# Substitutions in a nanobody against a winged helix protein

The target, a winged helix DNA-binding domain-containing protein: MINISNLNKEFESRVRLGIMSVLMVNEWVDFTEMKNLLEITDGNLASHSTALEKSDYIEVKKEFVGKKPRTSYRATASGKKAFDEHLTALEKLLGR

The starting binder, a nanobody (VHH): EVQLVESGGGLVKPGGSLRLSCAASGFTISSHRTHWFRQAPGKEREFVSAISVLGSTTAADSVKGRFTISRDNAKNSLYLQMNSLRAEDTAVYYCVTLFISLRSFTYYWGQGTLVTVSS

Structure prediction before any mutation:
């Protein structure tokens, strides 16, 4: 019996799935790199990364490089585990 | 060109073991989430097992403890060690790799290899 309760609500967003996908294979990815990879707006990235940070799925590092602010993202152990579990649950539903 | 070629299928008795192999070409297997799926006659395809980029594994409840997924990065290959085989494990087994792009999830499937578990 397929159980949709195993799907992670945070990953219903394609953008949040995309963020996690990038962070599963890269350690630190800055704002500009992430935005370009996902082809999304500044606000869209900021909004979704805040949601992932609130869930403890990513770590956000805010620093200055010279006088310019720089934001970078990294998946937490919790986030990596949650993403893998979500993918497994989805794959069990899809019978591809 | 992405290619996945399964091998190692065959006829085996209940309780027996079999090891499936999947040779990947056109991409680096360790950089992708990779999977085994199967399809029994007259049934839908079903998830069997997956290995993440970082090496963590998952398996369907029906095969936990009996089947083990692994990969060999030097040979660019995925494996499924199948132990304590049962008649219900009879199926075509597929090697499957997930490619995540900016706007899509794409699963690439091999041709499949037949496993028959029968007395």
């Amino acid at each position: 019996m397929i159980n949709i309760s195993n799907l992670n609500k945070e990953f219903e967003s394609r953008v949040r799935l995309g963020i996690m996908s990038v962070l599963m294979v890269n350690e630190w990815v800055d704002f500009t790199e992430m935005k370009n990879l996902l082809e999304i707006t500044d606000g869209n990235l900021a909004s979704h990364s805040t949601a992932l940070e609130k869930s403890d799925y990513i770590e956000v590092k805010k620093e200055f490089v010279g006088k310019k602010p720089r934001t970078s993202y990294r998946a937490t152990a919790s986030g990596k585990k949650a993403f893998d579990e979500h993918l497994t649950a989805l794959e069990k539903l899809l019978g591809r | 060109e992405v290619q996945l070629v399964e091998s190692g299928g065959g006829l085996v008795k209940p309780g027996g073991s079999l090891r499936l192999s999947c040779a990947a070409s056109g991409f680096t297997i360790s950089s992708h989430r990779t999977h085994w799926f199967r399809q029994a006659p007259g049934k839908e395809r079903e998830f069997v097992s997956a290995i993440s980029v970082l090496g963590s594994t998952t398996a369907a409840d029906s095969v936990k403890g009996r089947f083990t997924i692994s990969r060999d990065n030097a040979k660019n290959s995925l494996y499924l060690q199948m132990n304590s085989l049962r008649a219900e494990d009879t199926a075509v087994y597929y090697c499957v790799t997930l490619f995540i792009s900016l706007r899509s999830f794409t699963y690439y499937w091999g041709q499949g290899t037949l496993v028959t578990v029968s007395s």

The site was mostly helical. It combined hydrophobic target residues, including L17, M24, V25, L38, F83 and L87, with a polar stretch made up of D84, T88 and E91. In the starting design, the binder's R33 formed salt bridges with D84 and E91, while its third complementarity-determining region (CDR3) rested against several target leucines.

All structures and binding outcomes described here were computed, and none came from an assay. Residues are numbered sequentially along each chain, without an antibody numbering scheme. Each design carried one substitution and was compared with its parent, the best design up to that point.

## Y to W at position 107

Changing Y to W at position 107, in CDR3, made predicted binding much weaker. The tyrosine had lain against the target's E91 and formed a hydrogen bond with it. With tryptophan, the complex could not be modelled reliably, so there were no new contacts to inspect. A bulkier ring without the hydroxyl may have been unable to meet E91 in the same way. The starting design remained the parent.

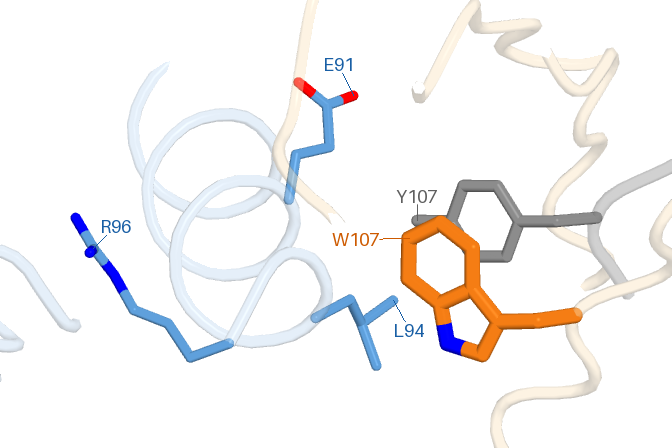
Y to W at position 107, with the old side chain in gray, the new one in orange, and target residues E91, L94 and R96 in blue. Each close-up shows one of several predicted models, with close polar atoms joined by dashes; the discussion ignores those that don't recur across predictions.

## S to D at position 31

With S to D at position 31, in CDR1, predicted binding was essentially unchanged. Serine had only grazed the target's V25, and aspartate made no lasting contact with the target. A carboxylate has little to offer a hydrophobic valine and may simply have stayed in the solvent. The substitution was not kept.

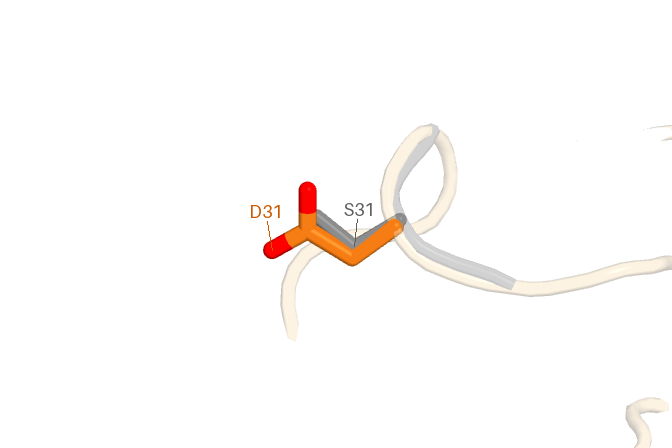
S to D at position 31, with the old binder laid onto the new pose and no target residue near enough to be drawn.

## L to T at position 102

Computed binding went up with L to T at position 102, in CDR3. Leucine had rested against the target's L37 and L38. Threonine gave up L37 but stayed against L38 and added a hydrogen bond to its backbone, while the binder's F105 gained contact with the target's L90. Threonine carries both a methyl and a hydroxyl, which probably suited a spot offering a nonpolar side chain beside an accessible backbone group. This design became the parent.

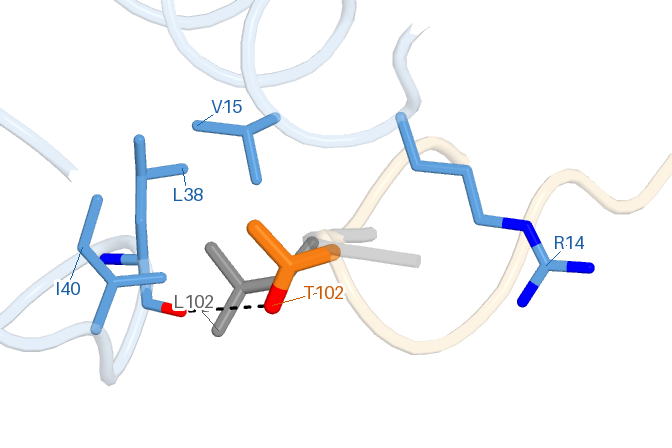
L to T at position 102 near target residues R14, V15, L38 and I40, with the old binder laid onto the new pose.

## S to E at position 52

Substituting S to E at position 52, in CDR2, was predicted to weaken binding greatly. The serine had sat just within reach of the target's D84, and the glutamate design gave no dependable binding arrangement. The longer side chain may have lacked room, with repulsion from D84 a possible added cost. The parent kept its serine.

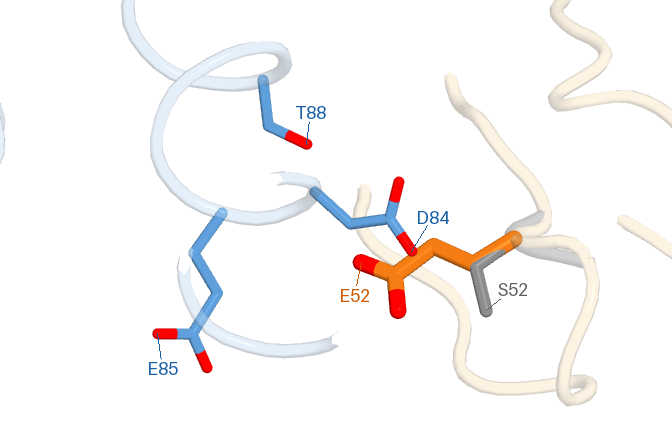
S to E at position 52 near target residues D84, E85 and T88, with the old binder superimposed on the new pose.

## I to L at position 100

The design with I to L at position 100, in CDR3, was inferior by the score and was dropped. Isoleucine had fitted against the target's L17 and S21, whereas leucine only brushed S21, M24 and F83. Elsewhere, the binder's F47 gained contact with the target's T88, but its V53, L54 and T102 lost their packing against V25, M24 and L38, respectively. Since leucine and isoleucine are isomers, the result suggested that the position of the branch affected how the binder's loops settled.

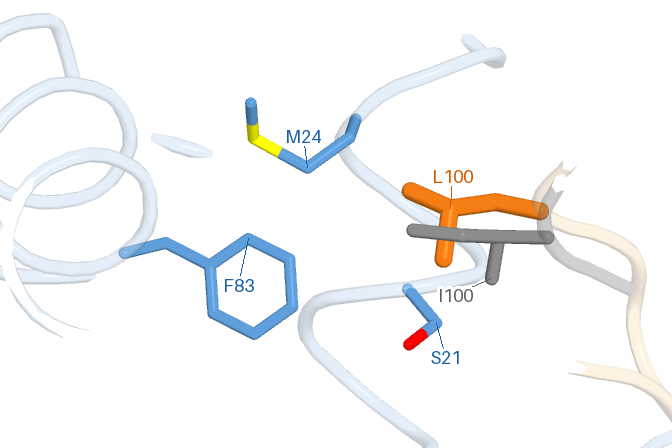
I to L at position 100 near target residues S21, M24 and F83, with the old binder overlaid on the new pose.

## T to Y at position 58

Computed binding held about level after T to Y at position 58, in CDR2. Threonine had contacted the target's T88. Tyrosine did so too, and also reached D84 with packing and a hydrogen bond. The binder's F47 gained contact with T88, and the backbone of its R103 formed a hydrogen bond with the target's R14. However, R103 lost its salt bridge to the target's E39, and F105 came away from L90. Gains and losses apparently cancelled, and T58 stayed.

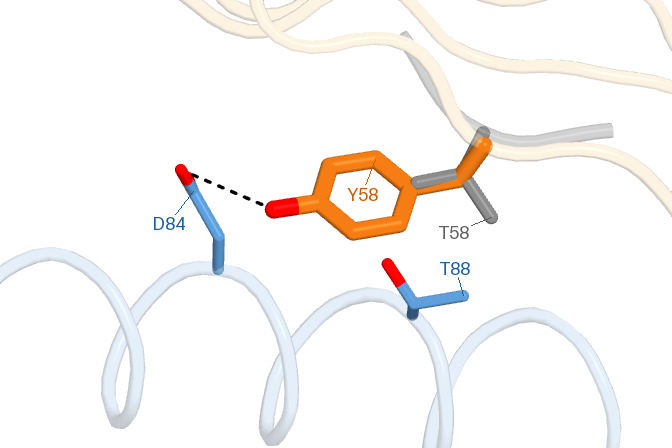
T to Y at position 58 beside target residues D84 and T88.

## S to N at position 31

Predicted binding was improved by S to N at position 31. Where serine had hardly reached the target's V25, asparagine packed against it, and the binder's I100 also gained contact with the target's F83. Aspartate, of nearly the same size, had brought no benefit in an earlier parent. A neutral amide was probably easier to settle beside valine than a charged group. The new parent carried N31 and T102.

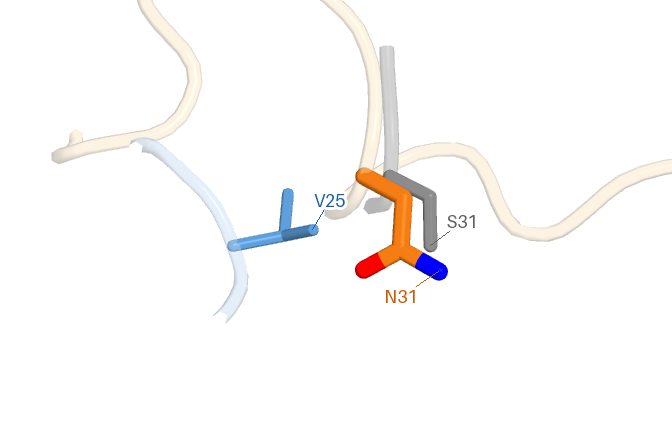
S to N at position 31 beside target residue V25.

## S to G at position 104

Computed binding went down with S to G at position 104, in CDR3. Serine had made no consistent contact with the target, and glycine only skimmed the target's R14, so the contacts did not explain the loss. One possibility was that glycine made the loop more flexible and thus more costly to hold in its bound shape. S104 was retained.

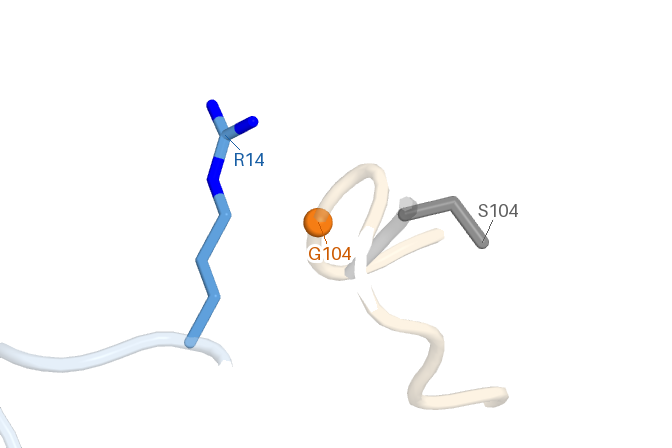
S to G at position 104 near target residue R14.

## F to M at position 105

Exchanging F to M at position 105, in CDR3, left predicted binding about the same. Phenylalanine had lain against the target's L17, L87 and L90, while methionine held on to L90 alone. The contacts did not show why this loss was tolerated, although methionine did preserve the hydrophobic character of the position. The parent continued with F105.

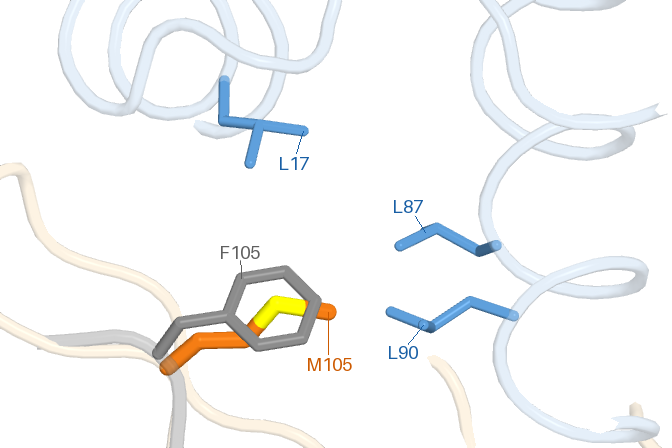
F to M at position 105 among target residues L17, L87 and L90.

## H to N at position 35

The design with H to N at position 35, in CDR1, was comparable to the parent by the score. Histidine had both packed against the target's E91 and formed a hydrogen bond with it. Asparagine, which can also donate a hydrogen bond, preserved that bond without the packing. This suggested that the polar interaction was the more useful part. The substitution was not carried forward.

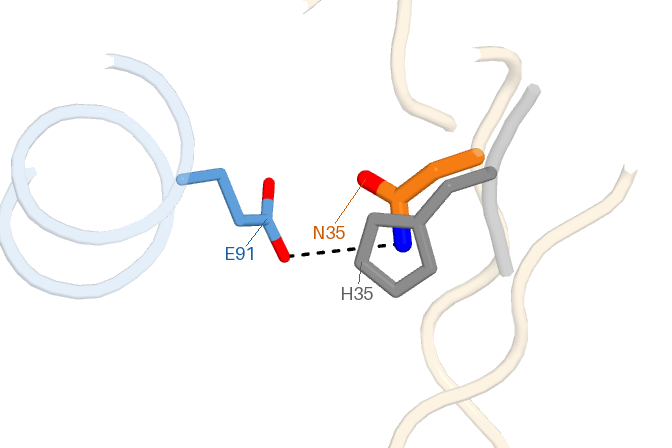
H to N at position 35 beside target residue E91.

## S to K at position 56

Predicted binding hardly moved with S to K at position 56, in CDR2. Serine had formed a hydrogen bond with the target's D84 in the starting design but touched it only lightly in this parent. Lysine found no stable partner on the target, so placing a positive charge near an acid was not enough to produce a salt bridge. S56 remained.

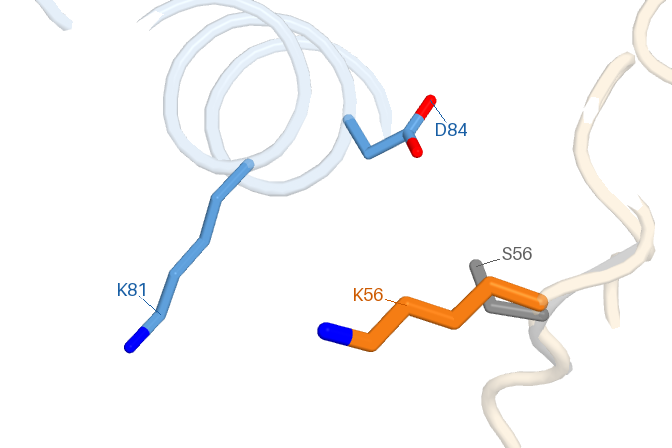
S to K at position 56 near target residues K81 and D84.

## S to R at position 52

Predicted binding was sharply reduced by S to R at position 52. Serine's light contact with the target's D84 gave way to a complex that could not be placed with confidence. Arginine could in principle have paired with that acid, yet it fared like glutamate. Similar losses from opposite charges pointed to size as the likelier cause, and the design was discarded.

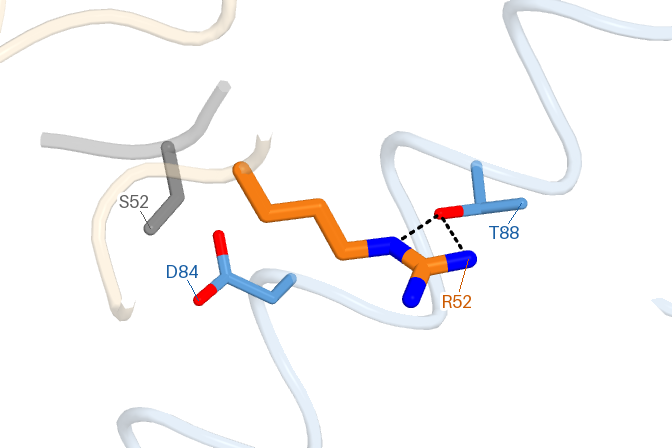
S to R at position 52 near target residues D84 and T88.

## S to M at position 52

The design with S to M at position 52 was far inferior by the score. Methionine packed against the target's D84, which serine had only brushed. The binder's R33 gained a hydrogen bond to the D84 backbone, and its T102 and F105 reached the target's L37 and F83, respectively. Meanwhile, the binder's N31 and V53 lost the target's V25, and its L54 lost M24.

Extra bulk at position 52 seemed to have shifted the binder off this hydrophobic patch. Acidic, basic and neutral replacements had all done poorly, consistent with a space suited to a small residue. The parent again kept S52.

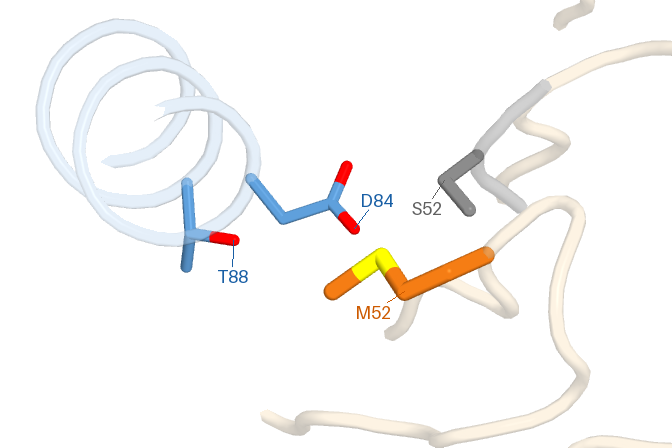
S to M at position 52 beside target residues D84 and T88.

## V to W at position 53

Computed binding stayed roughly where it was with V to W at position 53, in CDR2. Tryptophan maintained valine's contacts with the target's M24 and V25 and extended to F83 and L87. At the same time, the binder's L54 lost M24 and its I100 lost F83. The large ring may merely have taken over surface that other binder residues had already covered. V53 was kept.

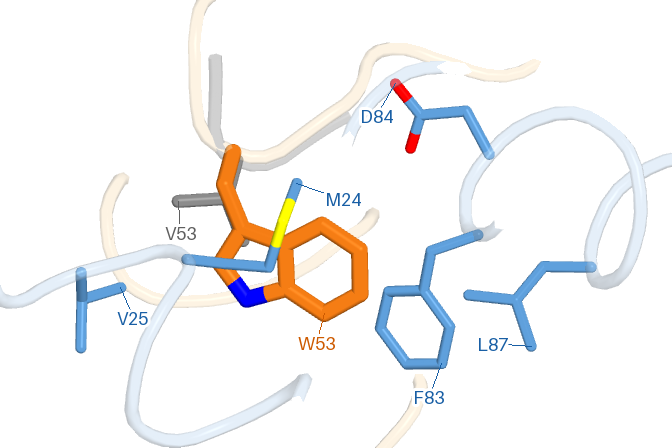
V to W at position 53 among target residues M24, V25, F83, D84 and L87.

## L to Y at position 54

Changing L to Y at position 54, in CDR2, had no clear effect on predicted binding. Tyrosine lay against the target's M24 and K80, as leucine had, although the binder's I100 lost contact with the target's F83. The position appeared to accommodate an aromatic ring without benefiting from it, and the parent was unchanged.

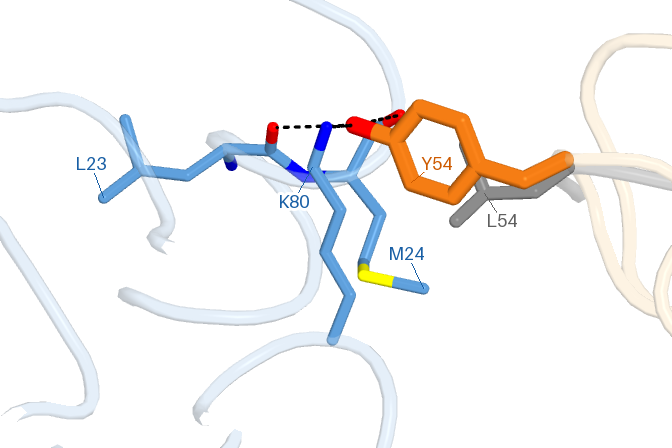
L to Y at position 54 near target residues L23, M24 and K80.

## L to I at position 54

Predicted binding was stronger with L to I at position 54, and the substitution was kept. Both side chains packed against the target's M24 and K80, so the contacts alone did not account for the gain. Isoleucine branches closer to the backbone than leucine or tyrosine, and that more constrained shape may have fitted better against methionine and the nonpolar stem of lysine.

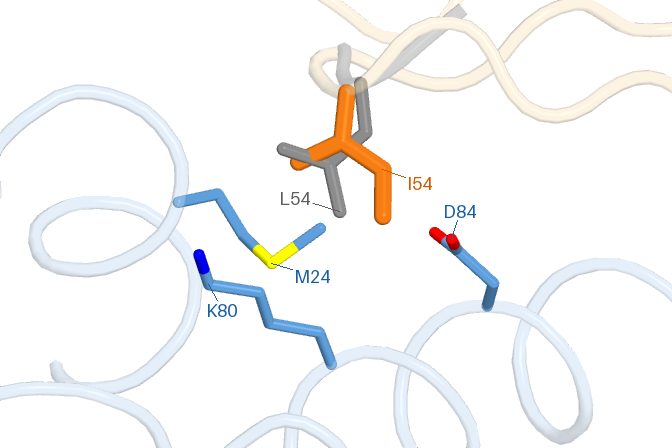
L to I at position 54 near target residues M24, K80 and D84.

## The resulting design and what the target favored

The best design combined S to N at position 31, L to I at position 54 and L to T at position 102. Its predicted binding was far stronger than that of the starting design, and its interface was modelled with confidence.

Its sequence: EVQLVESGGGLVKPGGSLRLSCAASGFTISNHRTHWFRQAPGKEREFVSAISVIGSTTAADSVKGRFTISRDNAKNSLYLQMNSLRAEDTAVYYCVTLFISTRSFTYYWGQGTLVTVSS

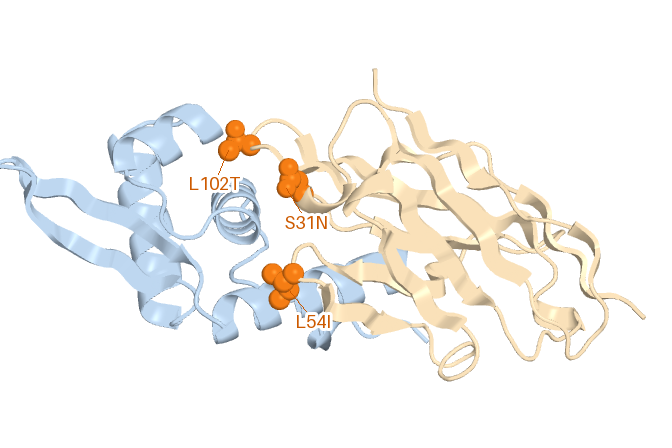
The whole final complex, with the target in pale blue, the binder in pale orange, and the side chains that differ from the start as orange spheres.

The predictions favored a binder that met the target's acids with positive charge and hydrogen-bond donors. The binder's R33 bridged D84 and E91, its H35 and Y107 formed hydrogen bonds with E91, and its small S52 formed one with D84 in the final model. Its R103 paired with the target's E39. Neither arginine was varied, so their importance was inferred from contacts alone.

On the hydrophobic surface, the predictions favored shape over added bulk. They preferred isoleucine at binder positions 54 and 100, a neutral amide at 31 beside the target's V25, and threonine at 102, within reach of the target's L38 backbone. Binder positions 53 and 105 each accepted another hydrophobic side chain, and framework residues F37 and F47 supplied further packing around the target's E91.

The substitutions to avoid, by these predictions, were above all long side chains at binder position 52, whatever their charge, and tryptophan at 107. Leucine at 100 and glycine at 104 carried smaller but clear computed costs.